The target was the DNA-binding transcriptional repressor MarR from Rhodobacterales.

Target sequence: MTDEDVSTQVTPLEQFLTYRLARIQSKLTAKDSRMLRELAGITSTQWRIIAILGCHGLCTAAQLSRIATMDKGLISRTVKSLQAEGLISTTRKATDNRAMYLDLTVAGRDIFDRMMPRMQARQTALRAYLDGLPTDMLNRAFDCLERAAEDPAF

Starting minibinder sequence: MSKHARELLDWFLRQQRRFAAEAAANRDDPELVYLLRRYNRRTAEAFFEAFRELFGEEEFEELLRELA

The predicted pose of the binder on its target:
């Protein structure tokens, strides 16, 4: 029996839910990354931070870490790269002297304003692929998977 | 106009209302009003370009008639 024959006789890895989710995310992220590089000269990780600041306003690094679902090391490196490129800056709120907030510069806001409508259009196009599904079914499926992911006993 | 074209247009109109409300709330700060108008122009340019690319010329012309 060859290695290939053994592969075809077991549940293929590529049909595991976790493998399918990772592969889908990778392919969709790759398309977005190309567009972000070509139109704005930024990475998808940089875009995630820019988008959060554009949508939510001022954030501390801790708030950014929670919203972006990124580990603290990646947040720190990405914030440093954005600061070095002049796309974000730090600031201090008058009412919270001890907290350092991150905010978009004029250049960072320009990228957000140019890219956010394109990202909305891409989201709209992606949702169109799902038109054949009952409205609640997809949300319920995502809720179930999130519950499993957050369950300490899983 | 298709369902998804309507959804993207609705998102854009919400942004336009947000810009208008913020500009009105800050009408005594001309530097801020200028920046808000600049942000709005960038958003609008990107929206029209993205809408046209996604839905094509016929729906884009319908959009322009609706906004006229």
């Amino acid at each position: 029996m060859t290695d290939e024959d053994v592969s075809t006789q077991v549940t293929p890895l590529e049909q595991f839910l976790t493998y399918r989710l990772a592969r889908i995310q990778s392919k969709l992220t790759a398309k977005d990354s190309r567009m972000l590089r070509e139109l704005a000269g930024i990475t998808s990780t940089q875009w995630r931070i820019i988008a959060i600041l554009g949508c939510h306003g001022l954030c501390t690094a801790a708030q950014l870490s929670r919203i972006a679902t990124m580990d603290k090391g990646l947040i720190s490196r990405t914030v440093k790269s954005l600061q070095a490129e002049g796309l974000i800056s730090t600031t201090r709120k008058a009412t919270d002297n001890r907290a350092m907030y991150l905010d978009l510069t004029v250049a960072g806001r320009d990228i957000f304003d140019r890219m956010m409508p394109r990202m909305q259009a891409r989201q709209t196009a992606l949702r169109a692929y799902l038109d054949g599904l009952p409205t609640d079914m997809l949300n319920r499926a995502f809720d179930c998977l999130e519950r499993a992911a957050e369950d300490p006993a899983f | 106009m298709s369902k998804h074209a309507r959804e993207l247009l609705d998102w854009f109109l919400r942004q336009q209302r947000r810009f208008a409300a913020e500009a009105a709330a800050n009408r005594d700060d001309p530097e801020l009003v200028y920046l808000l108008r600049r942000y709005n122009r960038r958003t609008a340019e990107a929206f029209f370009e993205a809408f046209r690319e996604l839905f094509g010329e016929e729906e884009f012309e319908e959009l322009l008639r609706e906004l006229a």

Every structure and effect reported here came from a computed prediction of the complex, and none was measured.

The first variant carried L35->Y, in helix 2 of the binder, where the leucine had made no consistent contact with the target. The predicted binding verdict on L35->Y was that it worsened the binder, so the starting design remained the parent sequence.

Y35 found no lasting partner on the target either. Further along the helix, binder R42 gained packing against target D110, but this did not explain the loss. A position without a direct contact was evidently not always free to change.

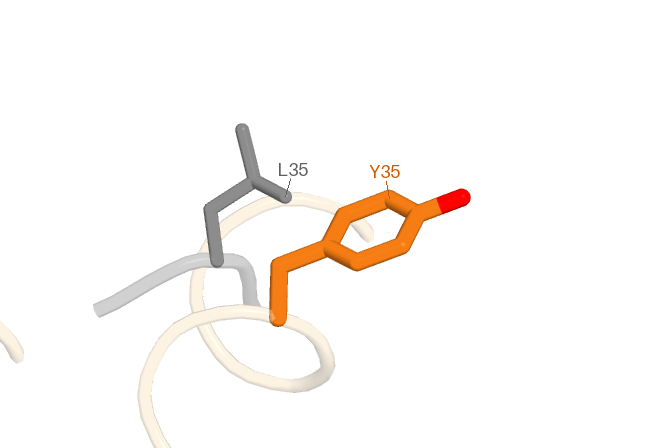
The L35->Y site, with the old side chain in gray and the new one in orange; target residues, blue in close-ups, were too distant to be drawn here. Each close-up shows one of several predicted models, with close polar atoms joined by dashes; a bond that most other predictions lack is treated as absent in the text.

The mutation L67->F put an aromatic ring in helix 3, near the binder's C-terminus. L67 had no regular partner on the target. Carrying L67->F, the design was predicted to bind about as well as the parent sequence, and the mutation was not kept.

F67 also stayed clear of the target. Exchanging one hydrophobic side chain for another away from the interface probably left the binding surface much as it had been.

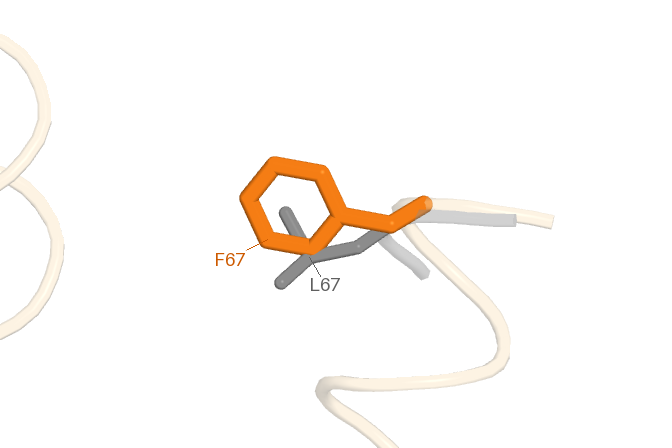
The L67->F site, with no target residue near enough to be drawn.

In helix 2, A50->D replaced a small side chain that had rested against target R118 with an acidic one. On this prediction, A50->D made binding much weaker, and the parent sequence kept its alanine.

The variant could not be placed on the target with confidence, so there were no new contacts to read. An aspartate beside an arginine might have suggested a salt bridge, but opposite charges pair well only with suitable room and geometry. The methyl group of A50 probably occupied a close-fitting spot, where a larger carboxylate would have been crowded and partly stripped of water.

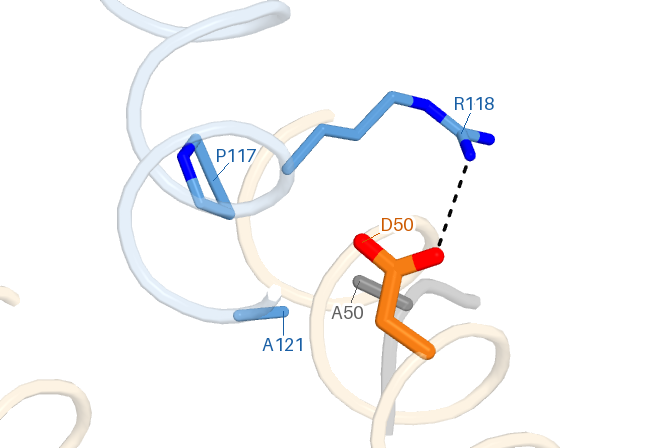
Binder mutation A50->D, shown with target P117, R118 and A121.

The next mutation, L8->H, lay in helix 1, where the leucine had packed against target Q120 and A121. In the L8->H variant, predicted recognition of the target was far poorer. L8 was retained.

No reliable arrangement of the two chains emerged. Leucine offered a nonpolar surface suited to the methyl group of A121 and the aliphatic part of Q120. A flat, polar imidazole probably fitted that patch less well and may have buried its nitrogens without hydrogen-bond partners.

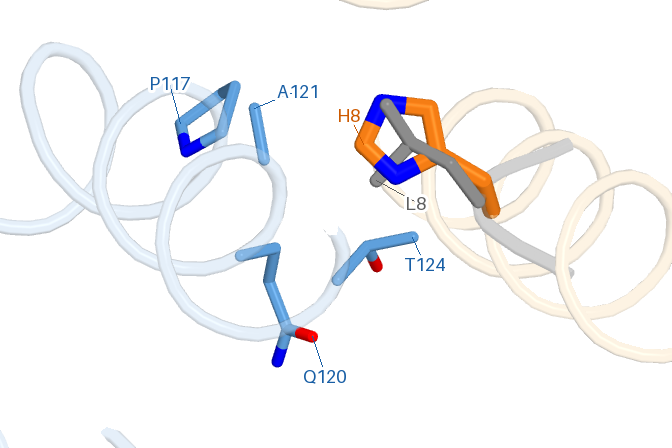
Binder mutation L8->H, shown with target P117, Q120, A121 and T124.

E49->Y exchanged an acidic residue in helix 2 for an aromatic one. The glutamate had both lain against target R118 and formed a salt bridge with it. According to the prediction, E49->Y made the binder much worse at holding the target, and the variant was set aside.

The modelled complex was too uncertain to assign contacts to Y49. Tyrosine removed the negative charge and added a bulky, rigid ring in the same step. Poor accommodation of that ring beside R118 was a plausible cause, although this variant alone could not separate size from charge.

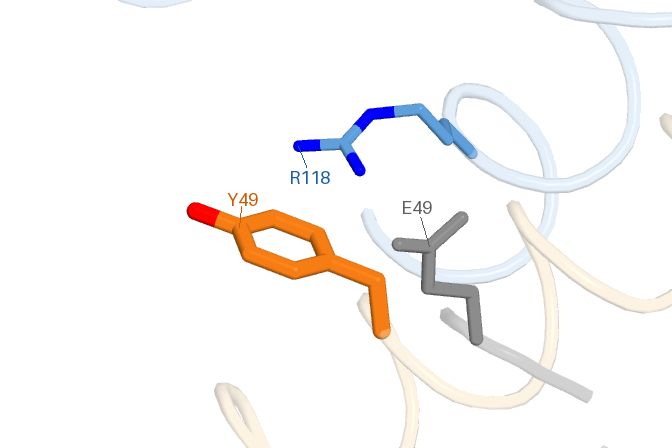
Binder mutation E49->Y beside target R118.

Y39->K placed a positive charge in helix 2, at a position where the tyrosine had leaned on target R109 and D113. When Y39->K was tried, modelled binding to the target dropped sharply. The parent sequence was still the starting design.

This variant gave no trustworthy binding geometry. Lysine could in principle have paired with D113, but its thin, flexible chain lacked the flat surface of the ring, and its compact charge may have been repelled by R109. Positive charge alone did not appear to be enough here.

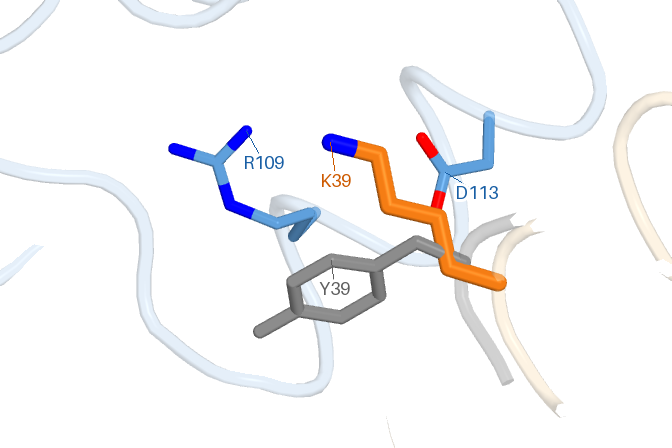
Binder mutation Y39->K, shown with target R109 and D113.

Y39->R replaced the same tyrosine, the neighbour of target R109 and D113, with arginine. The computed verdict on binding was an improvement, and the Y39->R variant became the parent sequence.

R39 kept the packing against both target residues and added a salt bridge to D113, although it also brought a positive charge close to R109. Its guanidinium group was planar, like the tyrosine ring, and spread its charge over several atoms, a property that lets arginines lie against one another despite their like charges. This suggested why arginine and lysine had differed so much: only arginine supplied a flat face along with the charge.

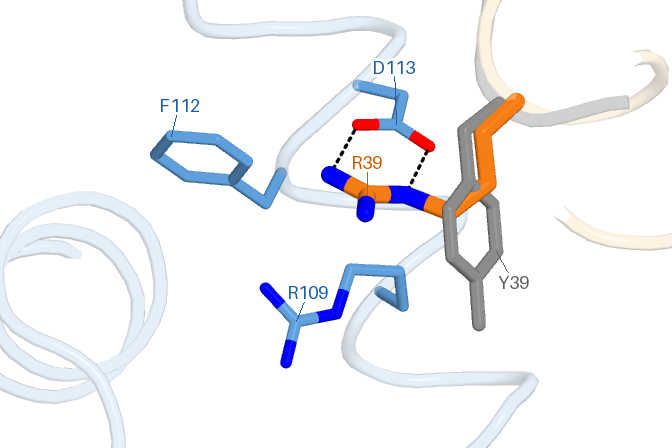
Binder mutation Y39->R, shown with target R109, F112 and D113.

With R39 in place, E49->D shortened the acidic side chain at binder position 49 by one methylene. In this parent sequence, E49 met the target through its salt bridge to R118. With E49->D, the design was expected to be about as strong a binder as the parent sequence, so E49 stayed.

D49 formed the same salt bridge. The long, flexible side chain of R118 could probably adjust to a carboxylate with a shorter reach, making the exact length unimportant.

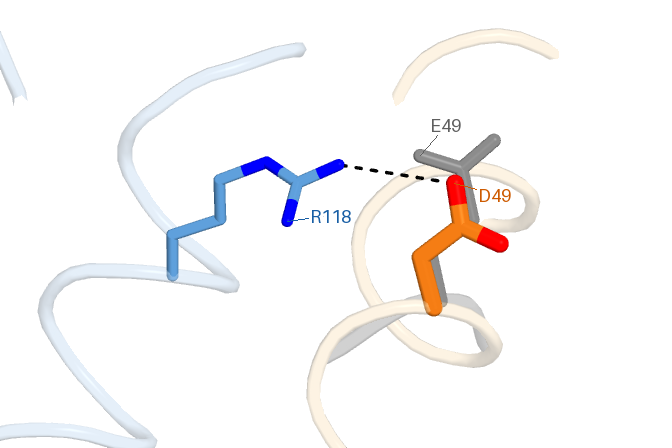
Binder mutation E49->D beside target R118.

L54->Q introduced an amide toward the end of helix 2, where the leucine had covered target A121 and A125. The prediction indicated that L54->Q would make binding weaker, and it was not carried forward.

Q54 still touched A125 but no longer packed against A121. The two alanine side chains offered nothing for an amide to hydrogen-bond with, so the loss probably reflected poorer coverage of a small hydrophobic patch.

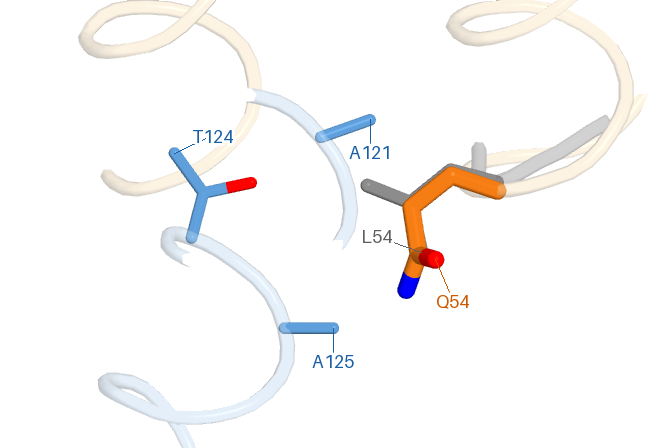
Binder mutation L54->Q, shown with target A121, T124 and A125.

R39->Q put a neutral, polar side chain at binder position 39. The arginine had lain against target R109 and D113 and formed a salt bridge with the latter. Modelled recognition of the target was much poorer in the R39->Q variant, and the parent sequence kept R39.

Q39 still contacted both residues, but the salt bridge was gone. Binder R42 picked up packing against target D110 and R114, yet neither this nor the removal of the like charge near R109 made up the difference. The pairing with D113, perhaps together with arginine's broader face, seemed to be worth more than the repulsion cost.

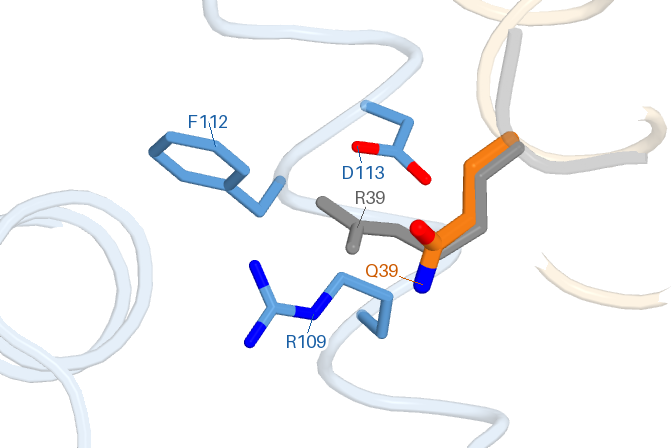
Binder mutation R39->Q, shown with target R109, F112 and D113.

E49->Q removed the charge from the binder glutamate that had paired with target R118, while nearly preserving its shape. According to the prediction, E49->Q left the binder no better or worse at holding the target. The parent sequence was unchanged.

Q49 made a hydrogen bond to R118 in place of the salt bridge. Since glutamate, aspartate and glutamine all served about equally, a modestly sized polar partner for R118 appeared sufficient. The earlier loss with tyrosine was therefore more likely a matter of bulk or shape than of charge, though it had been tested before R39 was introduced.

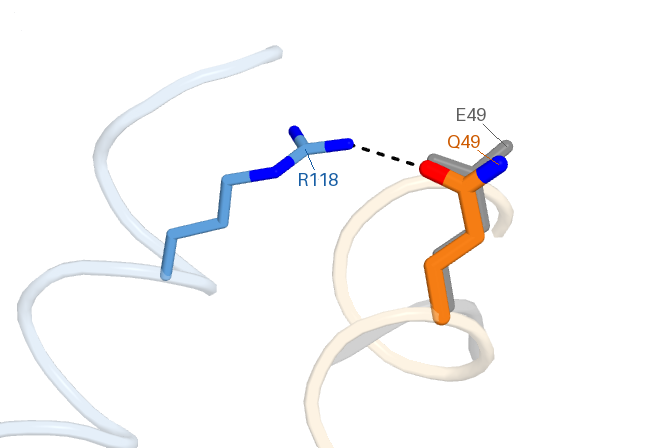
Binder mutation E49->Q beside target R118.

R39->M substituted a long, nonpolar side chain for the binder arginine that had rested on target R109 and paired with D113. With R39->M, binding to the target fell steeply in the model, and R39 was again retained.

The prediction did not settle on a dependable complex. Methionine had much of the reach of arginine, but it offered neither a planar group nor a charge to complement D113. Taken together, the residues tried here suggested that this site favored a broad, flat side chain, preferably one that could also form the salt bridge.

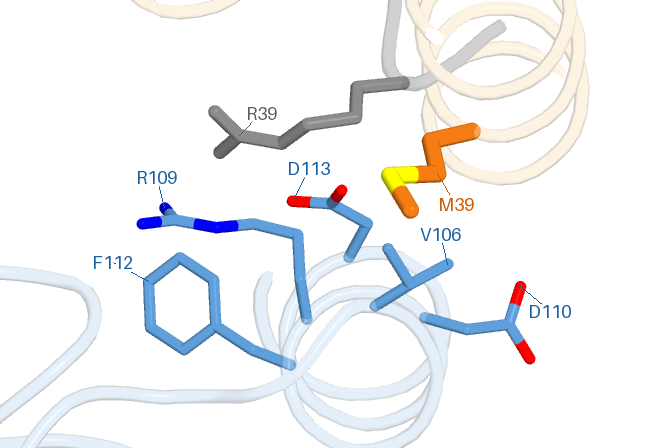
Binder mutation R39->M, shown with target V106, R109, D110, F112 and D113.

F47->Q replaced an aromatic residue in helix 2 that had only grazed target P117. The verdict for F47->Q was that predicted binding worsened, so the phenylalanine stayed.

Q47 made fuller contact with P117, and several contacts from helix 1 shifted. Binder W11 lost its packing against P117 and gained a hydrogen bond to target Q120, while binder F12 came against P117 and binder F19 against target D113. These additions did not amount to a better interface. F47 may have helped set the two helices against each other, holding W11 in a favorable position.

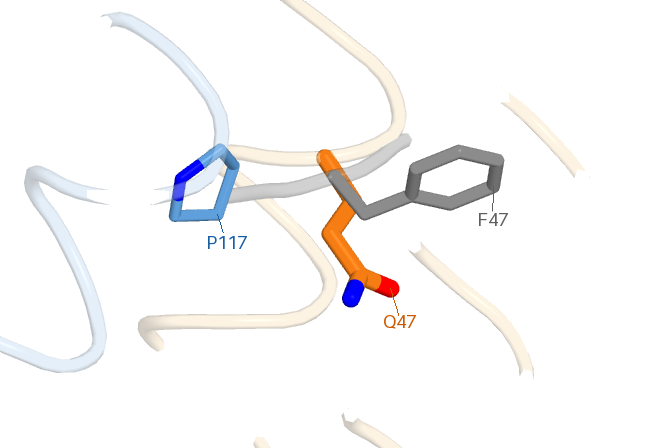
Binder mutation F47->Q beside target P117.

T43->N exchanged one small polar residue for another in helix 2. The threonine had made only glancing contact with target D113 and P117. Carrying T43->N, the design was predicted to be a far weaker binder than the parent sequence, and the mutation was dropped.

N43 brushed the same two residues just as lightly, so the contacts did not account for the result. One possibility was that the branched shape and methyl group of threonine fitted a confined space that the longer, more polar asparagine could not.

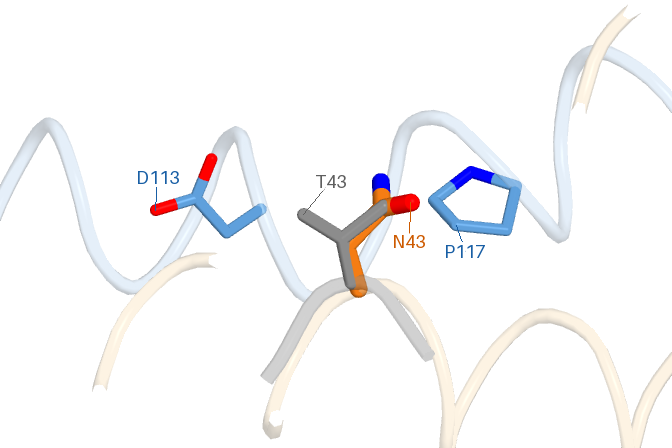
Binder mutation T43->N, shown with target D113 and P117.

A46->S added a hydroxyl to a helix 2 alanine that had sat against target R114 and P117. On this prediction, A46->S made no real difference to binding, and the parent sequence kept A46.

S46 preserved both contacts and added a hydrogen bond to the backbone of R114. Elsewhere, binder R42 gained packing against target D113 and R114, bringing its charge close to that of R114, and binder E7 lost a salt bridge to target R127. Serine was apparently small enough for the site, and the gains and losses may have roughly cancelled.

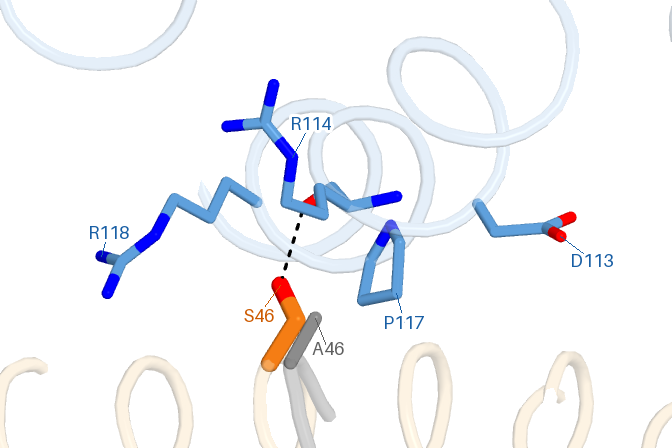
Binder mutation A46->S, shown with target D113, R114, P117 and R118.

R42->T put a short, neutral side chain in helix 2 in place of an arginine that had formed a salt bridge with target D110. In the R42->T variant, predicted recognition of the target was far better, and it became the parent sequence.

T42 gave up the salt bridge and instead sat against target D113 and R114. A compact threonine probably fitted this stretch of the target helix more closely, and it removed a positive charge from a region already holding binder R39 and target R114. In contrast to position 39, a salt bridge here appeared to matter less than fit.

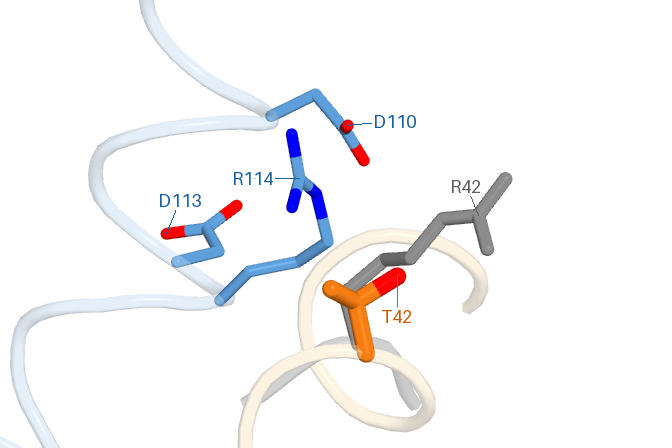
Binder mutation R42->T, shown with target D110, D113 and R114.

The best design overall carried Y39->R and R42->T. It was predicted to bind far better than the starting design, and its interface was modelled with confidence.

Final sequence: MSKHARELLDWFLRQQRRFAAEAAANRDDPELVYLLRRRNRTTAEAFFEAFRELFGEEEFEELLRELA

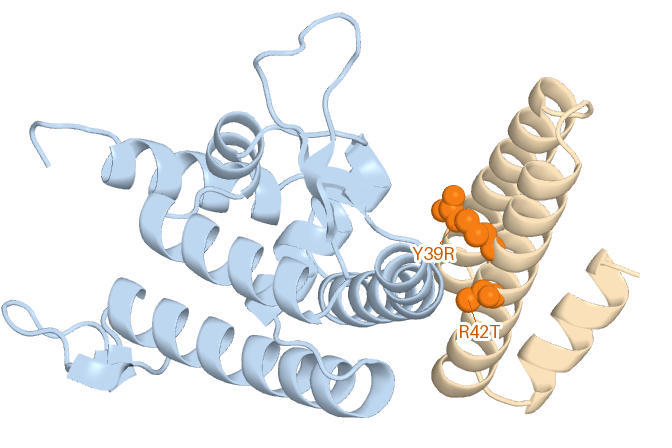
The whole final complex, with the target in pale blue, the binder in pale orange and the side chains from Y39->R and R42->T as orange spheres.

The predictions favored a binder that laid helices 1 and 2 along the helical surface of the target from R109 to D131. At the charged end, they preferred arginine at binder position 39, lying against target R109 and pairing with D113, and a compact, neutral threonine at 42, against D113 and R114. Tyrosine was workable at 39, whereas lysine, glutamine and methionine were strongly disfavored.

In the middle, around target R114, P117 and R118, the predictions favored small side chains: alanine or serine at binder position 46, and alanine over aspartate at 50. Position 49 accepted glutamate, aspartate or glutamine as a polar partner for R118, but not the bulkier tyrosine.

Toward the other end, nonpolar leucines at binder positions 8 and 54 covered the patch around target A121 and A125, and the polar replacements tried there lowered predicted binding. Binder W11 rested on target M116, P117 and Q120, while binder H4 lay against T124, R127 and A128 and hydrogen-bonded to D131; neither was varied, so their preferences remained untested. The predictions also favored keeping binder L35, T43 and F47, where the mutations tried were costly even though the original residues had little or no contact with the target.